# Minibinder design against an Arm DNA-binding domain

A phenylalanine on a β-strand, flanked by other hydrophobic side chains, marked the binding site on this target, an Arm DNA-binding domain-containing protein from Gammaproteobacteria. All structures and binding effects described here were predicted by computation, and none was measured.

Target sequence: MSLSDNWLRAINGNPYLEKPEFADRDGLSVRITPAGTITWQYRFRIDNPSGCLTFGLYPDLGLADARKLVPV

Starting 90-residue minibinder: STKEQVMALITTIFATAALNVINKLKGKGPSKKDVEKEFAKAISNALGNVDFDPSYSSKTLSLFEKETKEYYEKNFNKIVEELYEYLKSQ

A model of the two together, with the target as the first chain:
């Protein structure tokens, strides 16, 4: 399942006690703190090991723009 | 290929740095020198936000460092020009 703007807006800035990470596509994901802070992450692999780039905050960086920044 | 995967990460790092410069400077009428300074800072910050698994080989990490330096040297001034023109048009 991919992320939605409505869901992100509902989460943002509100107490959050559920699963802390949700994938979108192409390695894009969000991490959500108990305070409702939403951070964009790009999970990548080079050969076998994985890594993570943390690159912004919702809503300063919206869903459409976050999707444009990650490789496809 | 390993190099293609490295380049995908590098271009993403530079793209996110460029967007951070736009967000920081839009509406402020920055000089080209302001853009240059902020972009260098944003790249350094974005590089600091990369978390490589400890199992990454020194060979792969060295390739990343080499390719990042080459990309910077080749593209830094061009991207600064593009950012400045965009911010000026705002």
């Amino acid at each position: 399942m991919s992320l939605s703007d409505n869901w992100l807006r509902a989460i943002n800035g509100n107490p959050y006690l559920e699963k802390p990470e949700f994938a979108d596509r192409d390695g894009l994901s969000v991490r959500i703190t108990p305070a409702g802070t939403i951070t964009w992450q790009y999970r990548f692999r080079i050969d076998n090991p994985s890594g993570c780039l943390t690159f912004g905050l919702y809503p300063d960086l919206g869903l459409a723009d976050a999707r444009k920044l990650v490789p496809v | 290929s390993t190099k293609e995967q490295v380049m995908a990460l590098i271009t993403t790092i530079f793209a996110t740095a460029a967007l951070n410069v736009i967000n920081k400077l839009k509406g402020k009428g920055p000089s080209k020198k302001d853009v240059e300074k902020e972009f260098a800072k944003a790249i350094s910050n974005a590089l600091g936000n990369v978390d490589f698994d400890p199992s990454y080989s020194s060979k792969t990490l060295s390739l990343f460092e080499k390719e990042t330096k080459e990309y910077y040297e080749k593209n830094f001034n061009k991207i600064v020009e593009e950012l400045y023109e965009y911010l000026k048009s705002q």

That phenylalanine, target F44, lay against binder L9, V50 and F52. The binder's first helix ran across the site, while its N49, D51 and D53 paired backbone to backbone with target T54, C52 and S50. All mutations were in the binder, and each mutant was built on and compared with the best design so far.

## 1. T12G and D51N

With T12G and D51N, binding was predicted to be far poorer. T12 had touched target P71 and hydrogen-bonded to the L69 backbone, while D51 had paired with target C52. The mutant could not be placed reliably. Glycine may have destabilized the helix, but its effect was not isolated.

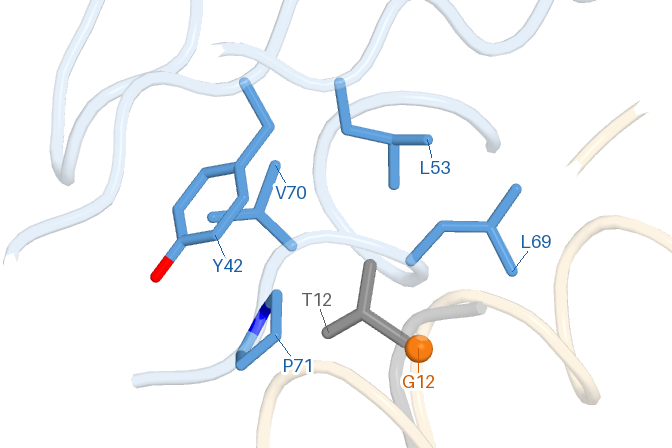
T12G near target L69 and P71, with the old side chain gray, the new residue orange and target residues blue. In every panel, a dashed line is a polar contact in that particular model; the description keeps to bonds found in a majority of the models.

## 2. L9M, I13F and Y56E

Once L9M, I13F and Y56E were introduced, the modelled binder held the target far more loosely. L9 had contacted target Y42 and F44, I13 target L53, and Y56 the target loop at I46, P49 and S50. No dependable complex emerged, though glutamate was plausibly a poor substitute for a ring against that loop.

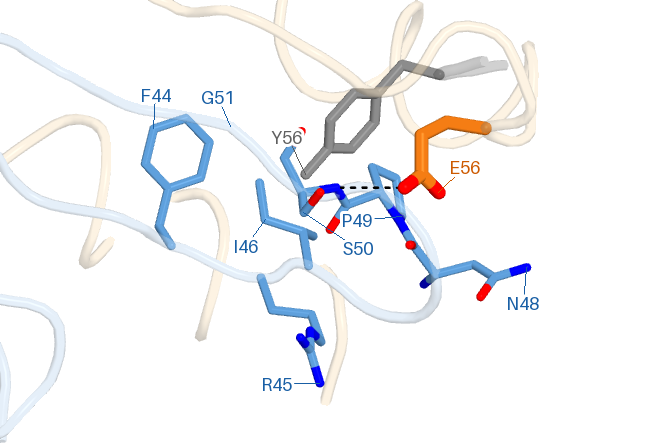
Y56E beside target I46, P49 and S50.

## 3. A15K and T16V

The A15K/T16V mutant was expected to bind more avidly than the starting design, and was carried forward. A15 had only grazed target L69, whereas K15 lay against it and hydrogen-bonded to the backbones of target K68 and L69. V16 kept target F55, offering it a methyl in place of a hydroxyl, but lost L69. These changes apparently outweighed the loss of binder T12's hydrogen bond.

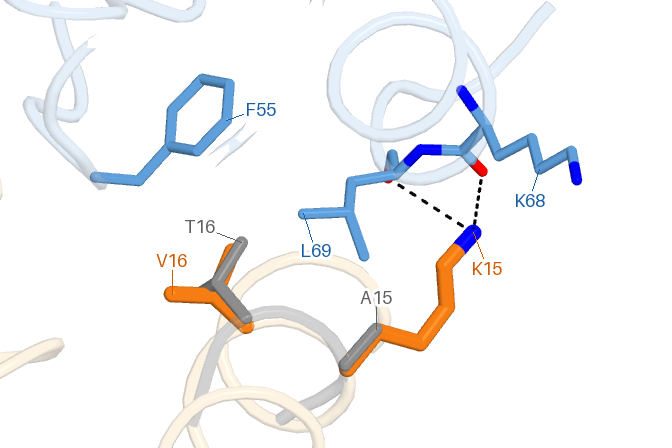
A15K and T16V with target F55, K68 and L69.

## 4. Q5Y, L9N and D53E

With Q5Y, L9N and D53E, binding was likely to be much poorer. Q5 had engaged target I46 and D47, and D53 had paired with target S50. No trustworthy arrangement was found for the mutant. Placing polar asparagine where leucine had met target Y42 and F44 was one possible cause.

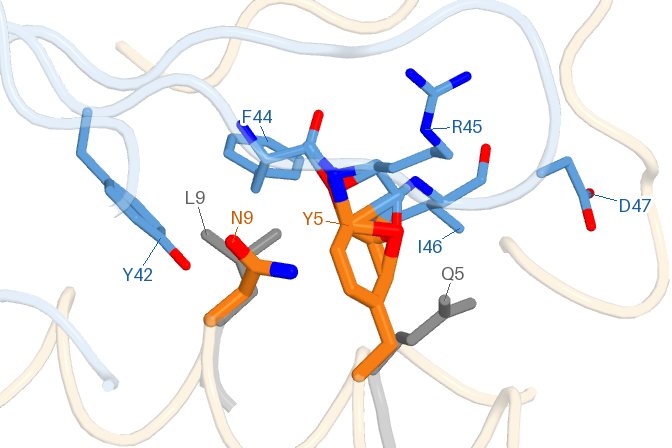
Q5Y and L9N near target Y42, F44, I46 and D47.

## 5. L9A, D51A and Y56F

Once L9A, D51A and Y56F were made, the binder was predicted to bind more loosely. A9 still reached target F44 but no longer Y42. A51 preserved the pairing with target C52, which used only backbone atoms. F56 stayed against the target loop, without tyrosine's hydrogen bonds to the I46 and P49 backbones. Either loss could have contributed.

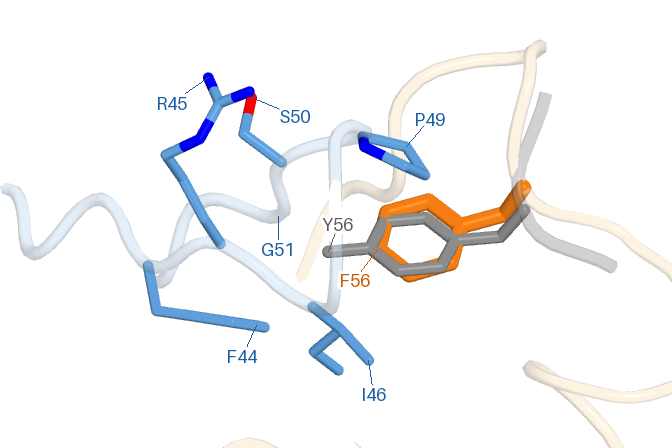
Y56F beside target I46, P49 and S50.

## 6. A46L, V50I and Y56F

The A46L/V50I/Y56F mutant was computed to bind more avidly, and became the best design so far. Binder A46 had scarcely reached target L53, while the longer leucine met target F55. I50 stayed on target F44. Binder V16 regained target L69 and N49 added a hydrogen bond to target T54, although K15 lost its bond to target K68.

F56 again gave up tyrosine's hydrogen bonds. They therefore seemed dispensable, pointing to L9A or D51A as the previous mutant's problem.

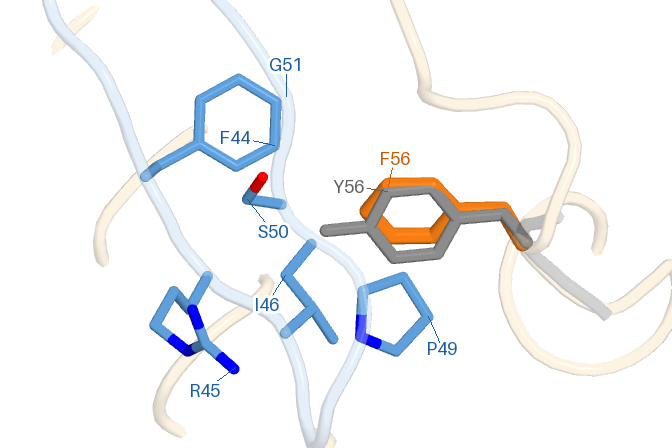
Y56F with target F44, I46, P49 and S50.

## 7. L9Y, L46F and I50L

With L9Y, L46F and I50L, predicted binding was far poorer. The original side chains had rested on target aromatics: L9 on Y42 and F44, L46 on F55, and I50 on F44. Added rings and altered branching may have crowded this patch, but the mutant's placement was too uncertain to tell.

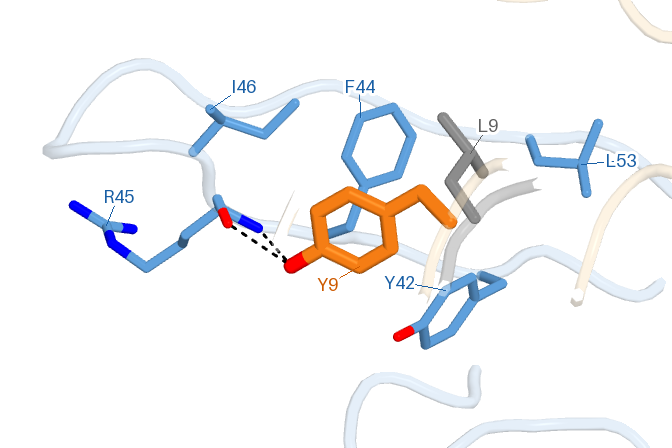
L9Y near target Y42, F44 and L53.

## 8. L19Q and N20L

Once L19Q and N20L were introduced, the binder was predicted to hold the target more tightly, and both were kept. L19 had contacted target L69, and Q19 reached L61 as well. N20 had only brushed target F55, whereas L20 settled on target L61. Binder N23 also gained a hydrogen bond to the target D60 backbone. Better coverage of hydrophobic L61 plausibly explained the pair's benefit.

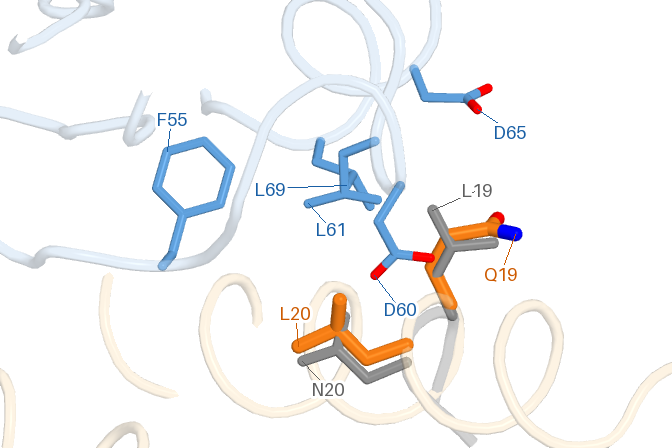
L19Q and N20L with target F55, D60, L61 and L69.

## 9. Q5E, L9Y and D51E

The Q5E/L9Y/D51E mutant was expected to bind far less avidly. E5 and E51 retained their predecessors' contacts, and Y9 reached target Y42 and L53 in addition to F44. Binder T2 lost its packing against target D47. These contacts did not explain so large a drop, though crowding by tyrosine or repulsion between E5 and target D47 was possible.

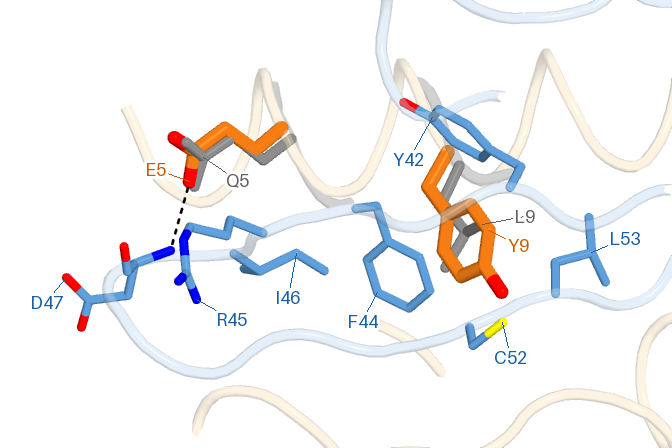
L9Y and Q5E near target Y42, F44, D47 and L53.

## 10. I13L, L20R and F56K

With I13L, L20R and F56K, binding was likely to be much poorer. Position 13 lost its faint contact with target L53. R20 left target L61 and hydrogen-bonded to the F55 backbone, while binder Q19 and N23 let go of target L61 and D60. K56 bonded to target P49 but no longer covered I46 or S50. The new polar bonds apparently could not replace the lost packing.

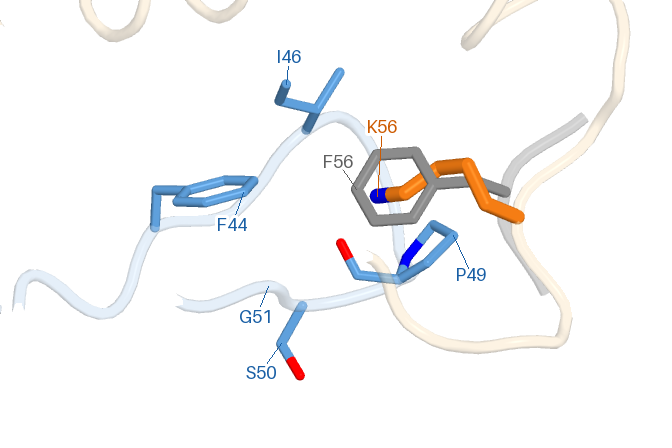
F56K beside target I46, P49 and S50.

## 11. K15Y and D53L

Once K15Y and D53L were made, the modelled binder bound far more loosely. Y15 lay on target L69 as lysine had, but L53 merely touched target S50 where aspartate had paired with its backbone. Binder Q19 and N23 again lost target L61 and D60, suggesting that both ends of the interface had suffered.

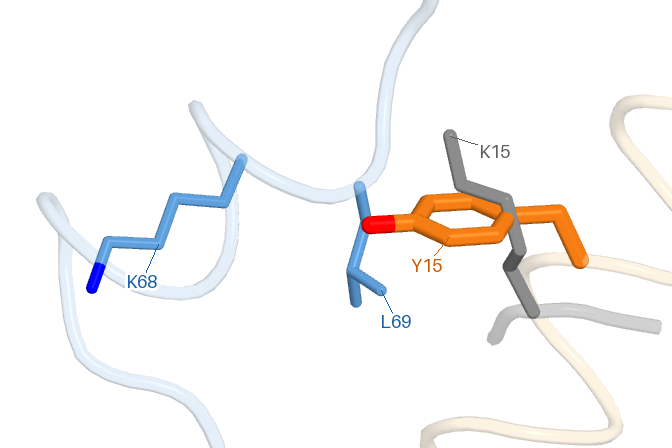
K15Y with target K68 and L69.

## 12. V6T, V16K and F56Y

The V6T/V16K/F56Y mutant was predicted to bind much less avidly. T6 nearly lost valine's contact with target I46, while Y56 restored the hydrogen bonds to the target loop. K16 kept target F55 and L69 and bonded to the F55 backbone, but binder Q19, L20 and N23 lost their hold on target L61 and D60. A long, charged side chain may have displaced that stretch of helix.

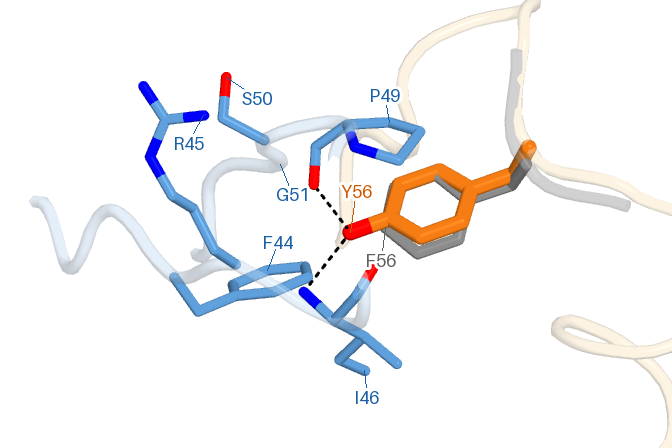
F56Y beside target I46, P49 and S50.

## 13. L9N, T12L and L46V

With L9N, T12L and L46V, computed binding was far poorer. L12 added target Y42, L53 and L69 to threonine's contact with P71. However, N9 put an amide against target F44, and the shorter V46 kept target L53 but lost F55. The wider reach of L12 either failed to compensate or itself crowded the site.

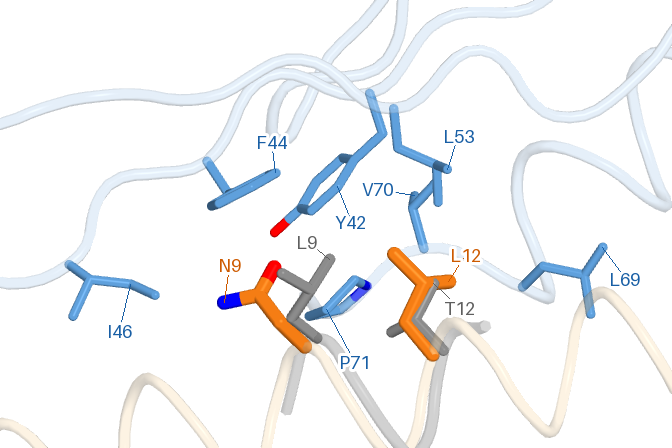
T12L and L9N among target Y42, F44, L53, L69 and P71.

## 14. T2K and F56M

Once T2K and F56M were introduced, the binder was expected to bind about as before, and neither was kept. K2 replaced threonine's hydrogen bond to target D47 with a salt bridge. M56 lost target S50 but still covered I46 and P49, suggesting that a flexible hydrophobic side chain could stand in for the ring.

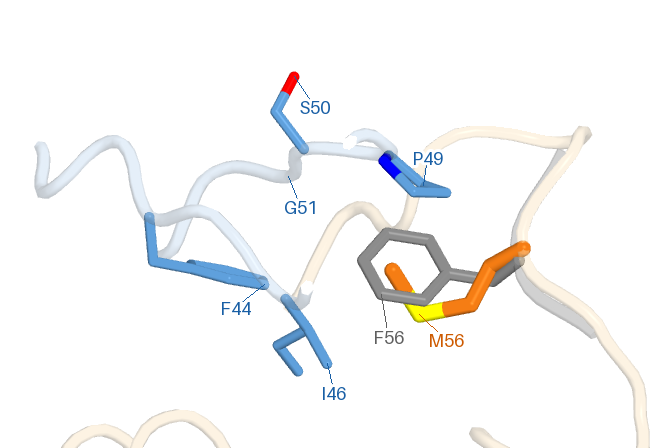
F56M beside target I46, P49 and S50.

## 15. L9M and T12S

The L9M/T12S mutant was predicted to bind far less avidly. M9 touched target Y42 as well as F44, and S12 kept target P71 while bonding to the L69 backbone. Only binder L46's contact with target L53 disappeared, so the contacts offered little explanation. The branched shapes of leucine and threonine may have mattered.

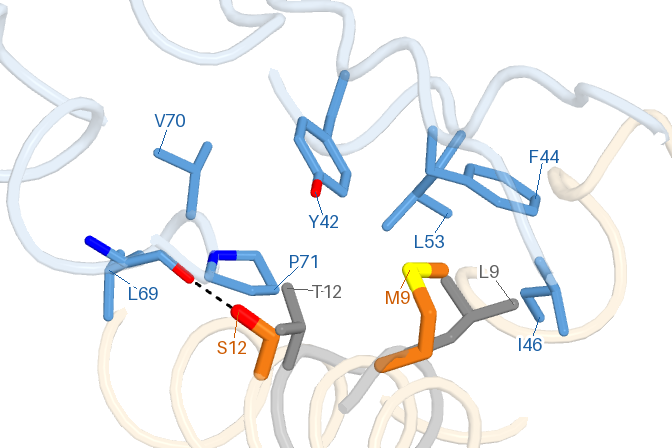
L9M and T12S near target Y42, F44, L69 and P71.

## 16. I13L, N23H and D51E

With I13L, N23H and D51E, binding was likely to be poorer. H23 kept the bond to the target D60 backbone and also engaged its side chain, while E51 remained paired with target C52. L13 again lost isoleucine's light touch on target L53, too small a change to clearly explain the decline.

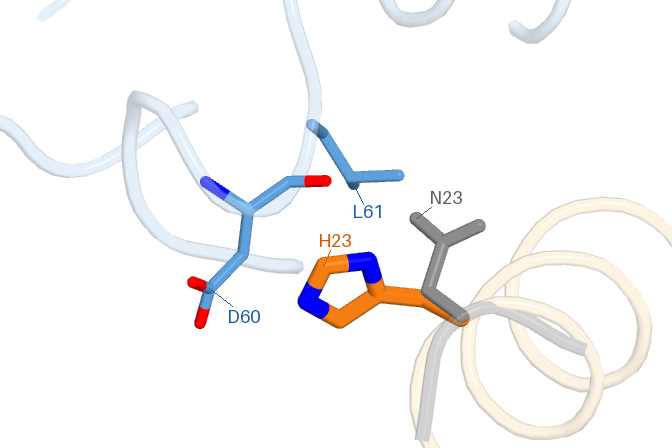
N23H with target D60 and L61.

## 17. V6F, N49F and F52Y

Once V6F, N49F and F52Y were made, predicted binding stayed about the same, and the mutant was set aside. F6 remained on target I46, and F49 preserved both packing and backbone pairing with target T54. Y52 left target F44 and only skimmed S50 and G51, while binder A8 gained target P71. Gains and losses may have cancelled.

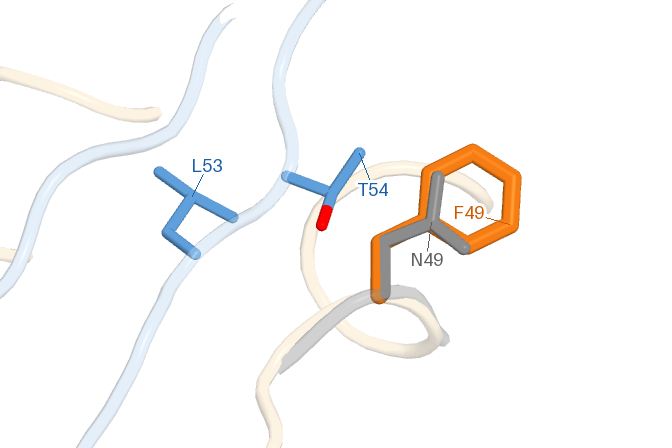
N49F with target L53 and T54.

## 18. L20M, N49V and F52A

The L20M/N49V/F52A mutant was expected to bind much less avidly. M20 shifted from target L61 to F55, V49 lost the pairing with target T54, and A52 no longer reached target F44. Binder D51 also lost its pairing with target C52, suggesting that the strand had partly peeled away.

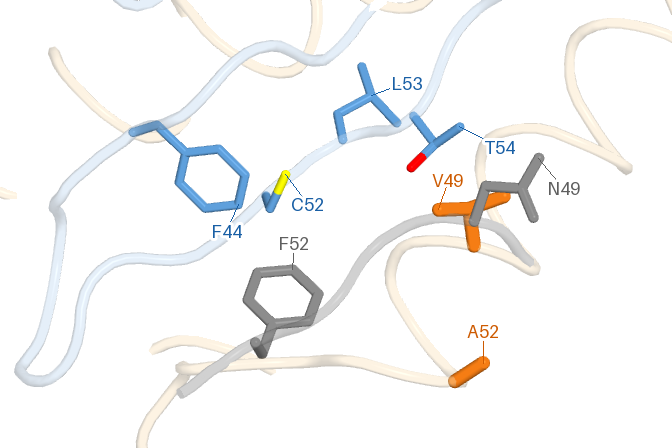
N49V and F52A near target F44, C52, L53 and T54.

## The final design and what the predictions favored

The best design overall was mutant 8, carrying A15K, T16V, L19Q, N20L, A46L, V50I and Y56F. It was predicted to bind far better than the start, with a confidently modelled interface.

Final sequence: STKEQVMALITTIFKVAAQLVINKLKGKGPSKKDVEKEFAKAISNLLGNIDFDPSFSSKTLSLFEKETKEYYEKNFNKIVEELYEYLKSQ

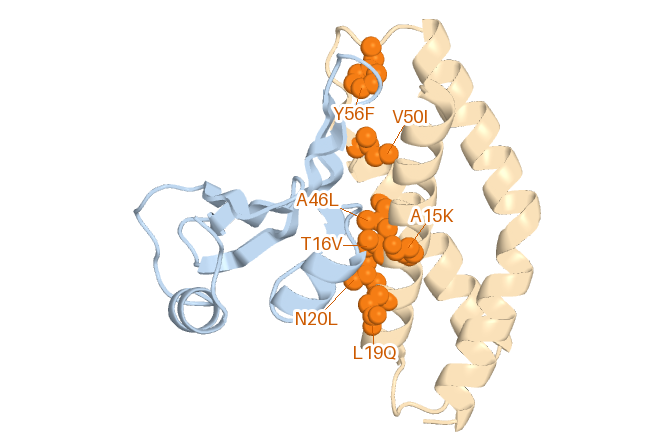
The final complex, with the target pale blue, the binder pale orange and side chains that differ from the start as orange spheres.

The predictions favored hydrophobic coverage beside an intact strand pairing. Binder L9, I50 and F52 surrounded target F44, while the backbones of binder N49, D51 and D53 paired with target T54, C52 and S50. Every mutant that replaced L9 fared worse, although each carried other mutations too.

The predicted gains came with aliphatic side chains at binder positions 16, 20 and 46, covering target F55, L61, L69 and L53. Long side chains with polar tips suited positions 15 and 19 beside target L69, and binder N23 bonded to target D60. At the target's I46 to P49 loop, the models favored a hydrophobic residue at binder position 6, a large hydrophobic one at 56, and polar partners for target D47 at 2 and 5.

Since mutations were always combined, the warnings remained inferences. The predictions argued against charge at binder positions 16, 20 and 56, against replacing L9, T12 or I13, and against changes that broke the strand pairing or uncovered target L61, even when new hydrogen bonds appeared in exchange.